# Replacements in a minibinder against phosphoglycerate mutase

The target is 2,3-bisphosphoglycerate-dependent phosphoglycerate mutase from Microbacteriaceae.

Target sequence: MKTLVLVRHAKSAWADPTLADHDRPLNDRGRRDAPEMGRRLRERGTSPDTILSSTAVRARTTAEALATALAVDPAAVVLDERLYGSSPETILDIVAELDDGLSTALVVAHDPGLSDLAFRLSAEIEHMPTCAVAEFKFSARSWAELADADPVEIRFDTPR

Starting binder: GEPLPSGELVTFTLKRDGKKVKLIANKGYISDKGKKKLREIFKEYENNPDLTYEEFKEKIYDFLEEFPDASYNKIYSEYFIKELYKALDEFEKQ

Structure prediction before any mutation:
Amino acid sequence: MKTLVLVRHAKSAWADPTLADHDRPLNDRGRRDAPEMGRRLRERGTSPDTILSSTAVRARTTAEALATALAVDPAAVVLDERLYGSSPETILDIVAELDDGLSTALVVAHDPGLSDLAFRLSAEIEHMPTCAVAEFKFSARSWAELADADPVEIRFDTPR
Amino acid sequence: GEPLPSGELVTFTLKRDGKKVKLIANKGYISDKGKKKLREIFKEYENNPDLTYEEFKEKIYDFLEEFPDASYNKIYSEYFIKELYKALDEFEKQ
């Protein structure tokens, strides 16, 4: 059984035009939403073995808040620059690299690739708003199988 | 360094209180939904005297978060955003 949790980074700040896109921080709403969505995940019993995150400030900050809320060891939070603006295929390739001994992985990434992946896996989730959480459970035994597998359970939650 | 957009252009006009500015962007870097939404936000500000400029800017920021362009090419997305900021700055200075 493998569980893949997709999270779109929390809401970011746009007021400072001098920042590079990679460096845009969370806004006040994003800083509130990320811990709250982590709390909801914890209440449902979601327990990531690892958190993979884009290197973008907004993604990393979201991942850190989720790690705190979910009591994930900081050493199990892995930044991967390939997740910055990644396609569905790239996300699945990165997930396929995970140790098959891991059962639950959480990925913090960006649109449009994240929403497109959620749709590919669910055929129903057409859009992931910021800080949305999509949980996919697979009967697969390896992470490499997820690219061609159908999930056996799907949960979708948004901060609104 | 950034490449200029090529192809067909689209124009958005913002007018209020004797001020006017045009935002010109490559058509391929904003979806049809995005164009419609941005025009709605501009019209709402133009037609609603109770909507402040600060409230209008917040709607623009929400638009940027929820309406990513139709391209996976971040360079052209950043170019659209720069043109939008330029238009807003020009509007404010009038």
């Amino acid at each position: 059984m493998k569980t893949l949790v997709l999270v779109r980074h929390a809401k970011s700040a746009w007021a400072d035009p001098t920042l590079a896109d990679h460096d845009r921080p969370l806004n006040d709403r994003g800083r509130r939403d990320a811990p709250e969505m982590g709390r909801r995940l914890r209440e449902r019993g979601t327990s990531p073995d690892t958190i993979l995150s884009s290197t973008a400030v907004r993604a990393r900050t979201t991942a850190e808040a989720l790690a705190t809320a979910l009591a994930v060891d900081p050493a199990a939070v892995v930044l991967d620059e390939r997740l910055y603006g990644s396609s569905p295929e790239t996300i699945l390739d990165i997930v396929a690299e995970l140790d098959d001994g891991l059962s639950t992985a959480l990925v913090v990434a960006h649109d449009p690739g994240l929403s497109d992946l959620a749709f590919r896996l669910s055929a129903e989730i057409e859009h992931m708003p910021t800080c949305a959480v999509a949980e996919f459970k697979f009967s697969a035994r390896s992470w490499a199988e997820l690219a061609d597998a159908d999930p056996v359970e799907i949960r979708f939650d948004t901060p609104r | 360094g950034e490449p200029l957009p090529s192809g067909e252009l689209v124009t958005f006009t913002l007018k209020r209180d004797g001020k006017k500015v045009k935002l010109i962007a490559n058509k391929g870097y904003i979806s049809d939904k995005g164009k419609k939404k941005l025009r709605e936000i501009f019209k709402e500000y133009e037609n609603n005297p109770d909507l402040t400029y600060e409230e209008f800017k917040e709607k623009i920021y929400d638009f940027l978060e929820e309406f990513p362009d139709a391209s996976y090419n971040k360079i052209y997305s950043e170019y659209f955003i720069k043109e939008l900021y330029k238009a807003l700055d020009e509007f404010e200075k009038q």

All structures and binding effects described here are computed rather than measured.

## E44D, E65D and Y79F

Is the E44D, E65D, Y79F mutant predicted to retain less affinity than the starting binder?

Yes, it retains less. The binder's E65, in helix 2, hydrogen-bonds to target S12 and W14 and forms a salt bridge with R24, while binder E44 and Y79 have no lasting contacts. A shorter acid may fit less well, but the mutant's placement is too uncertain to tell.

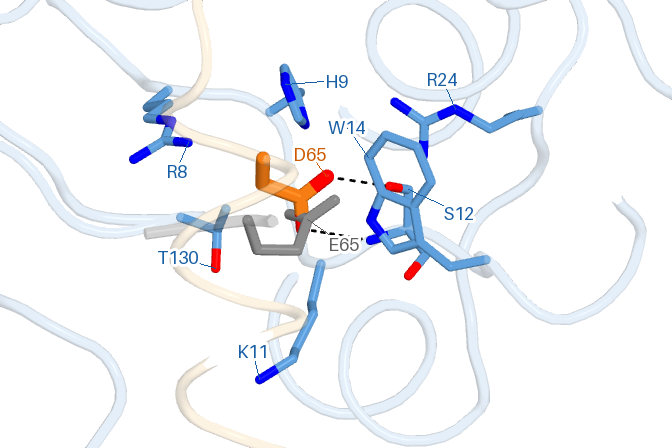
E65D is shown with the old side chain gray, the new one orange, and target residues including S12, W14 and R24 blue. Only one of the repeated predictions is pictured each time, with dashes for its possible hydrogen bonds; only those that persist from model to model count as bonds in the text.

## P68F and Y72W

Do P68F and Y72W make a better predicted binder?

Yes, a far better one, which becomes the running best. Both new loop residues only graze the target, F68 at W14 and D21, and W72 at G85. However, the binder shifts: its D69 gains a salt bridge to target R8 and a hydrogen bond to H9, while its E65 loses bonds to target W14 and R24. Removing proline may let the loop settle differently, though neither replacement is tested alone.

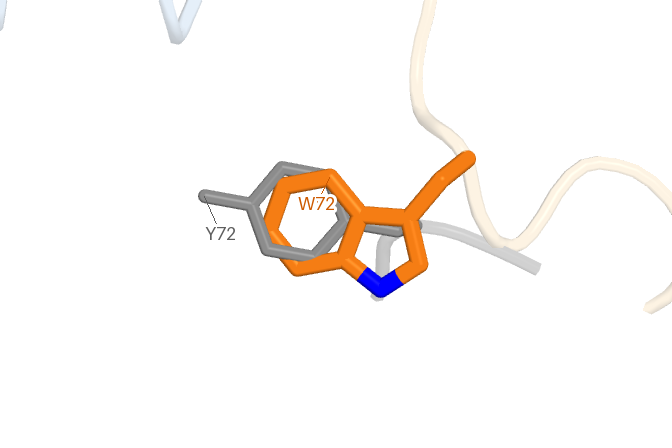
Y72W is shown with the old binder laid onto the new pose and no target residue close enough to draw.

## E65R and Y85F

Is there any predicted binding penalty from E65R and Y85F?

Yes, a large one, and no reliable pose emerges. Arginine would bring positive charge near target R8 and K11. Phenylalanine lacks the hydroxyl that lets binder Y85, in helix 3, bond to the backbone of target W14. Either could contribute.

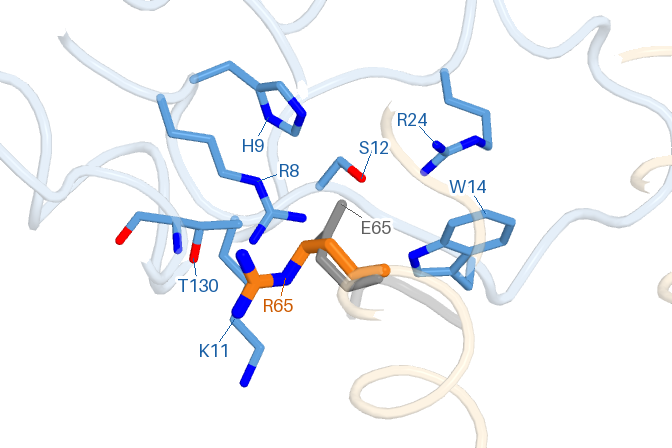
E65R is laid onto the earlier pose beside target R8, K11, S12 and W14.

## E66D, D69T and Y85W

Does the E66D, D69T, Y85W mutant hold less computed affinity than the running best?

Yes, far less, and its placement is uncertain. Binder E66 only skims the target, but D69 forms salt bridges with target R8 and R58, which neutral threonine cannot. Tryptophan also removes the binder's Y85 hydroxyl, so the cause may be shared.

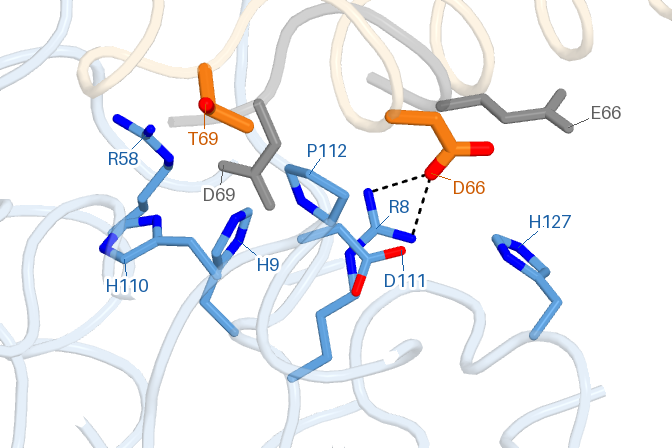
D69T and E66D appear with target R8, H9, R58, H110 and H127.

## E65D, I81R and Y85N

Is the E65D, I81R, Y85N version expected to bind better than the running best?

No, far more poorly. Binder D65 loses the hydrogen bonds to target S12, and binder N85 keeps contact with target P17 but loses the bond to the W14 backbone. In helix 3, R81 lies against target W14 as isoleucine does, but its charge is near target R24 and probably repelled.

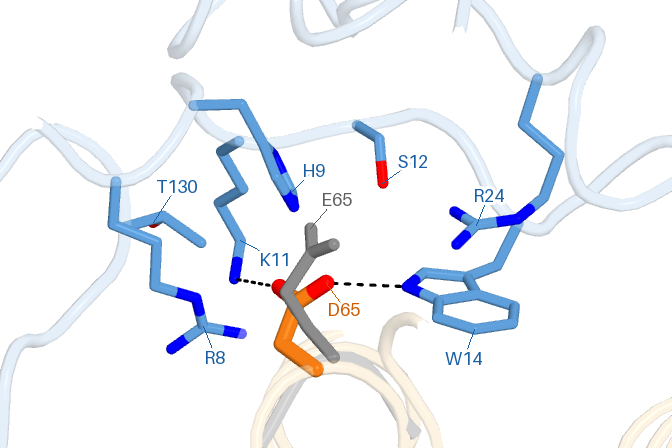
E65D appears with target R8, K11, S12 and W14.

## D17G, L64M and E65D

Do D17G, L64M and E65D carry a modelled binding penalty?

Yes, they do. Binder position 17 has no lasting contact, and M64 rests on target W14 as leucine does. Binder D65 gains salt bridges with target K11 and R24 but leaves T130, and binder K74 leaves target Y84. These mixed changes do not clearly explain the decline.

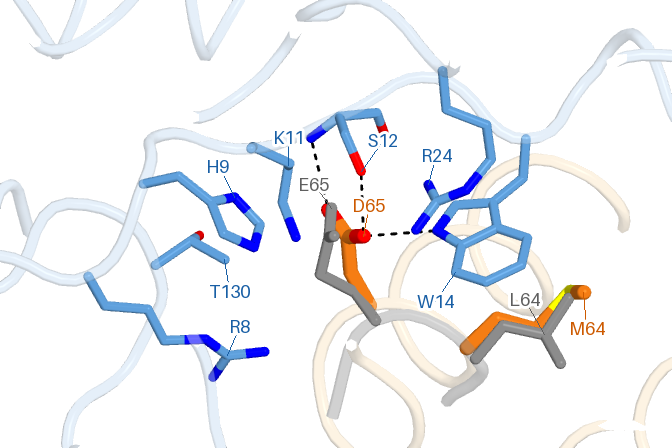
E65D and L64M appear with target K11, W14, R24 and T130.

## L64F and I81D

Does the L64F, I81D mutant keep less predicted affinity than the running best?

Yes, much less. Binder L64 and I81 both lie against target W14. F64 maintains that contact, whereas D81 hardly reaches the ring. A short, charged side chain probably suits this aromatic surface poorly, though added bulk at 64 may also matter.

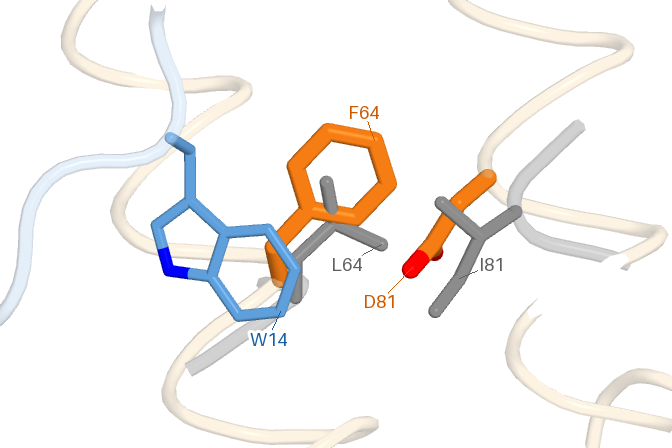
L64F and I81D appear with target W14.

## D62S and Y85V

Would D62S and Y85V be expected to improve binding?

No, they weaken it greatly. At binder position 62, in helix 2, a salt bridge with target K11 becomes a hydrogen bond. Binder V85 still meets target P17, but its side chain cannot bond to the W14 backbone, and binder A70 loses its backbone bond to target D111. These losses plausibly outweigh new hydrogen bonds elsewhere.

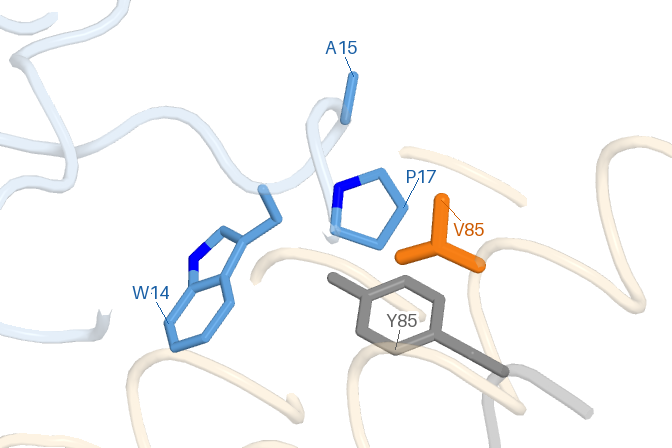
Y85V appears with target W14, A15 and P17.

## Y61L, E65K and F68R

Is there a computed cost to binding from Y61L, E65K and F68R?

Yes, a heavy one, with no dependable pose. Leucine removes the binder's Y61 ring, which covers target W14 and A15. The other replacements add positive charge facing a site already rich in it, so repulsion is a reasonable guess.

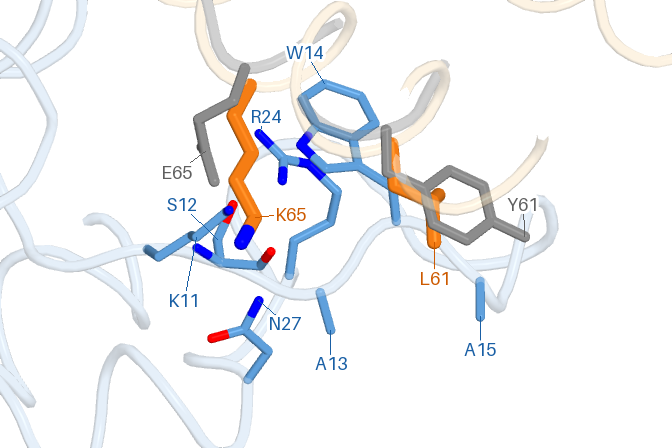
E65K and Y61L are laid onto the earlier pose near target K11, W14, A15 and R24.

## E65F and K74R

Is the E65F, K74R mutant predicted to retain less affinity than the running best?

Yes, far less, and its position is unresolved. Phenylalanine cannot reproduce the side-chain hydrogen bonding of binder E65 to target S12. K74R keeps the charge of a helix 3 residue that leans on target Y84, so it looks milder, but its effect is not isolated.

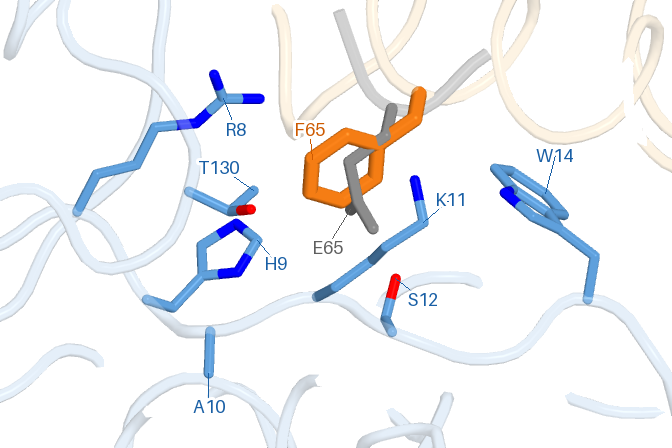
E65F appears with target R8, K11, S12 and W14.

## E65Q, D69A and A70R

Do E65Q, D69A and A70R give a stronger binder in the predictions?

No, a much weaker one, without a trustworthy pose. The binder loses acids facing the target's basic residues. Arginine may also crowd the spot where the small binder A70 fits against target Y84 and H110.

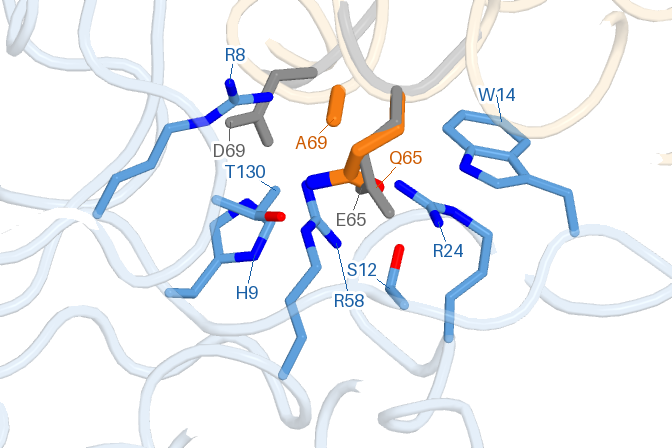
D69A and E65Q are laid onto the earlier pose near target R8, H9, S12 and R58.

## Y61M and D69L

Is any binding penalty expected from Y61M and D69L?

Yes, a severe one, and the mutant cannot be placed reliably. Leucine resembles binder D69 in shape but cannot pair with target R8 and R58 or hydrogen-bond to H9 and H110. Methionine may also cover target W14 less well than binder Y61 does.

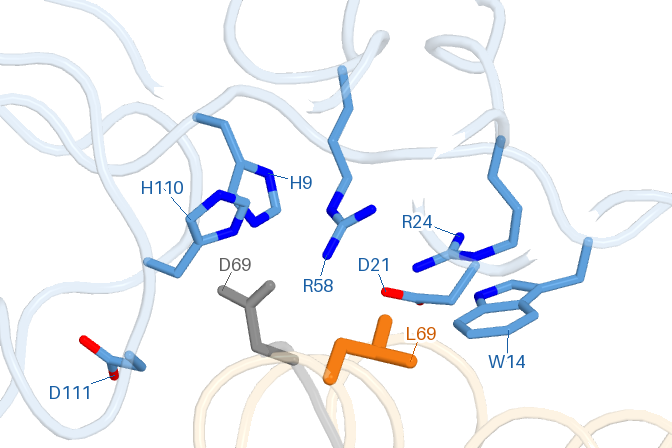
D69L appears with target H9, R58, H110 and D111.

## E66F, D69I and I81E

Does the E66F, D69I, I81E mutant have less modelled affinity than the running best?

Yes, far less, with no clear pose. The chemistry suggests opposite mismatches: binder position 69 turns hydrophobic among the target's arginines and histidines, while position 81 turns charged against target W14. The part played by the peripheral E66F is unknown.

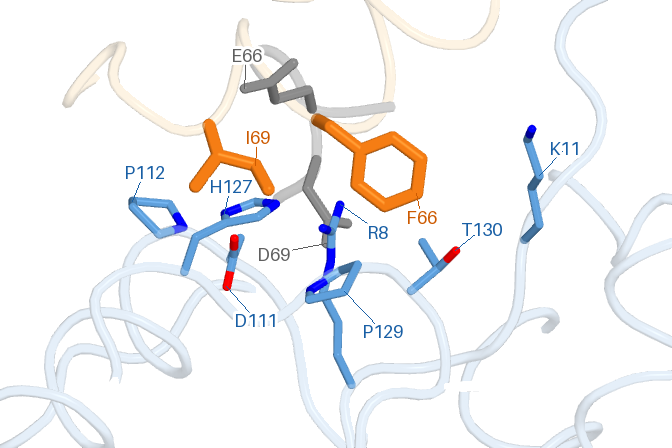
D69I and E66F are laid onto the earlier pose near target R8, D111 and H127.

## R16K, K59Q and E65D

Is the R16K, K59Q, E65D version a better predicted binder than the running best?

No, it is poorer. Binder positions 16 and 59 have no lasting target contact before or after. Binder D65 keeps the bonds to target S12 and gains a salt bridge with R24, but no longer nestles against K11 and T130. Glutamate's extra reach may matter, although E65D is never tested alone.

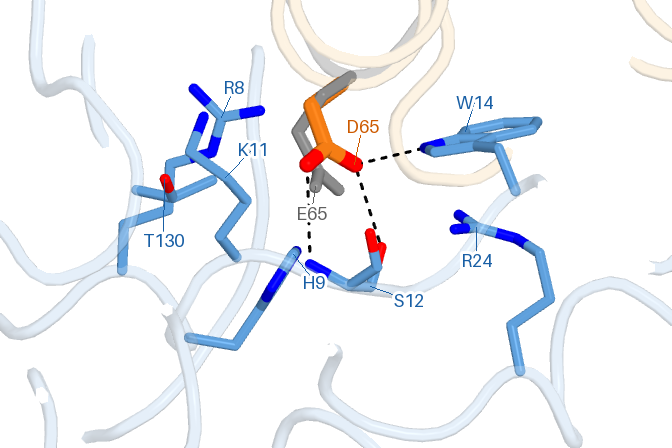
E65D appears with target K11, S12, R24 and T130.

## G34A, I41V and W72Y

Is there any predicted binding penalty from G34A, I41V and W72Y?

None; they bring a gain, and this mutant becomes the running best. Where binder W72 only brushes target G85, the restored tyrosine lies against target S87, P112 and G113 and hydrogen-bonds to D116. Binder K74 also gains a bond to the backbone of target Y84.

Tyrosine is the likeliest contributor, since positions 34 and 41 in helix 1 make no lasting contact, though they could act indirectly. Y72 lacks these contacts in the starting binder, so they probably depend on the shifted pose.

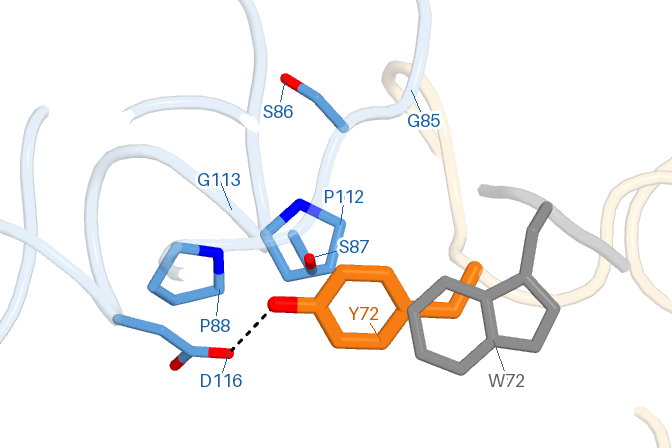
W72Y appears with target G85, S87, P112, G113 and D116.

## D69Y and A70W

Does the D69Y, A70W mutant retain less computed affinity than the new running best?

Yes, far less. Binder Y69 merely grazes target D111, giving up aspartate's salt bridges and hydrogen bonds. Binder W70 meets target D21 instead of Y84, H110 and D111. The rings appear too large for this part of the site.

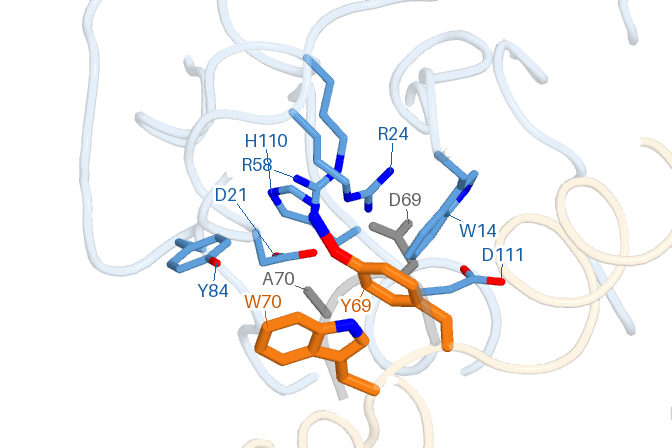
D69Y and A70W appear with target D21, R58, Y84, H110 and D111.

## The design with G34A, I41V and P68F

The best design overall carries G34A, I41V and P68F, with position 72 back to tyrosine. It is predicted to bind far better than the start, with a confidently modelled interface.

Final binder: GEPLPSGELVTFTLKRDGKKVKLIANKGYISDKAKKKLREVFKEYENNPDLTYEEFKEKIYDFLEEFFDASYNKIYSEYFIKELYKALDEFEKQ

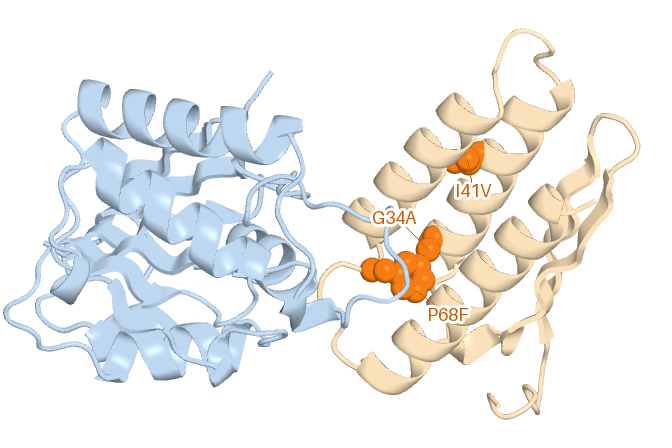
The final complex shows the target in pale blue, the binder in pale orange, and side chains that differ from the start as orange spheres.

What does this target want from a binder?

The predictions favor acids facing its basic, polar site: binder D69 among target R8, H9, R58 and H110, binder E65 reaching target S12, and binder D62 paired with target K11. Around target W14, they favor hydrophobic packing from binder Y61 and L64, an uncharged I81, and Y85 with its hydroxyl on the target backbone.

In the binder's loop, they favor F68, which may help set the pose, a small A70, and Y72 reaching target D116, followed by K74 against target Y84. They disfavor shortening, neutralizing or reversing the acid at 65, removing the acid at 69, adding bulk at 70, charging 81, and replacing the tyrosines at 61 and 85. Because every mutant combines replacements, each single-position preference remains an inference.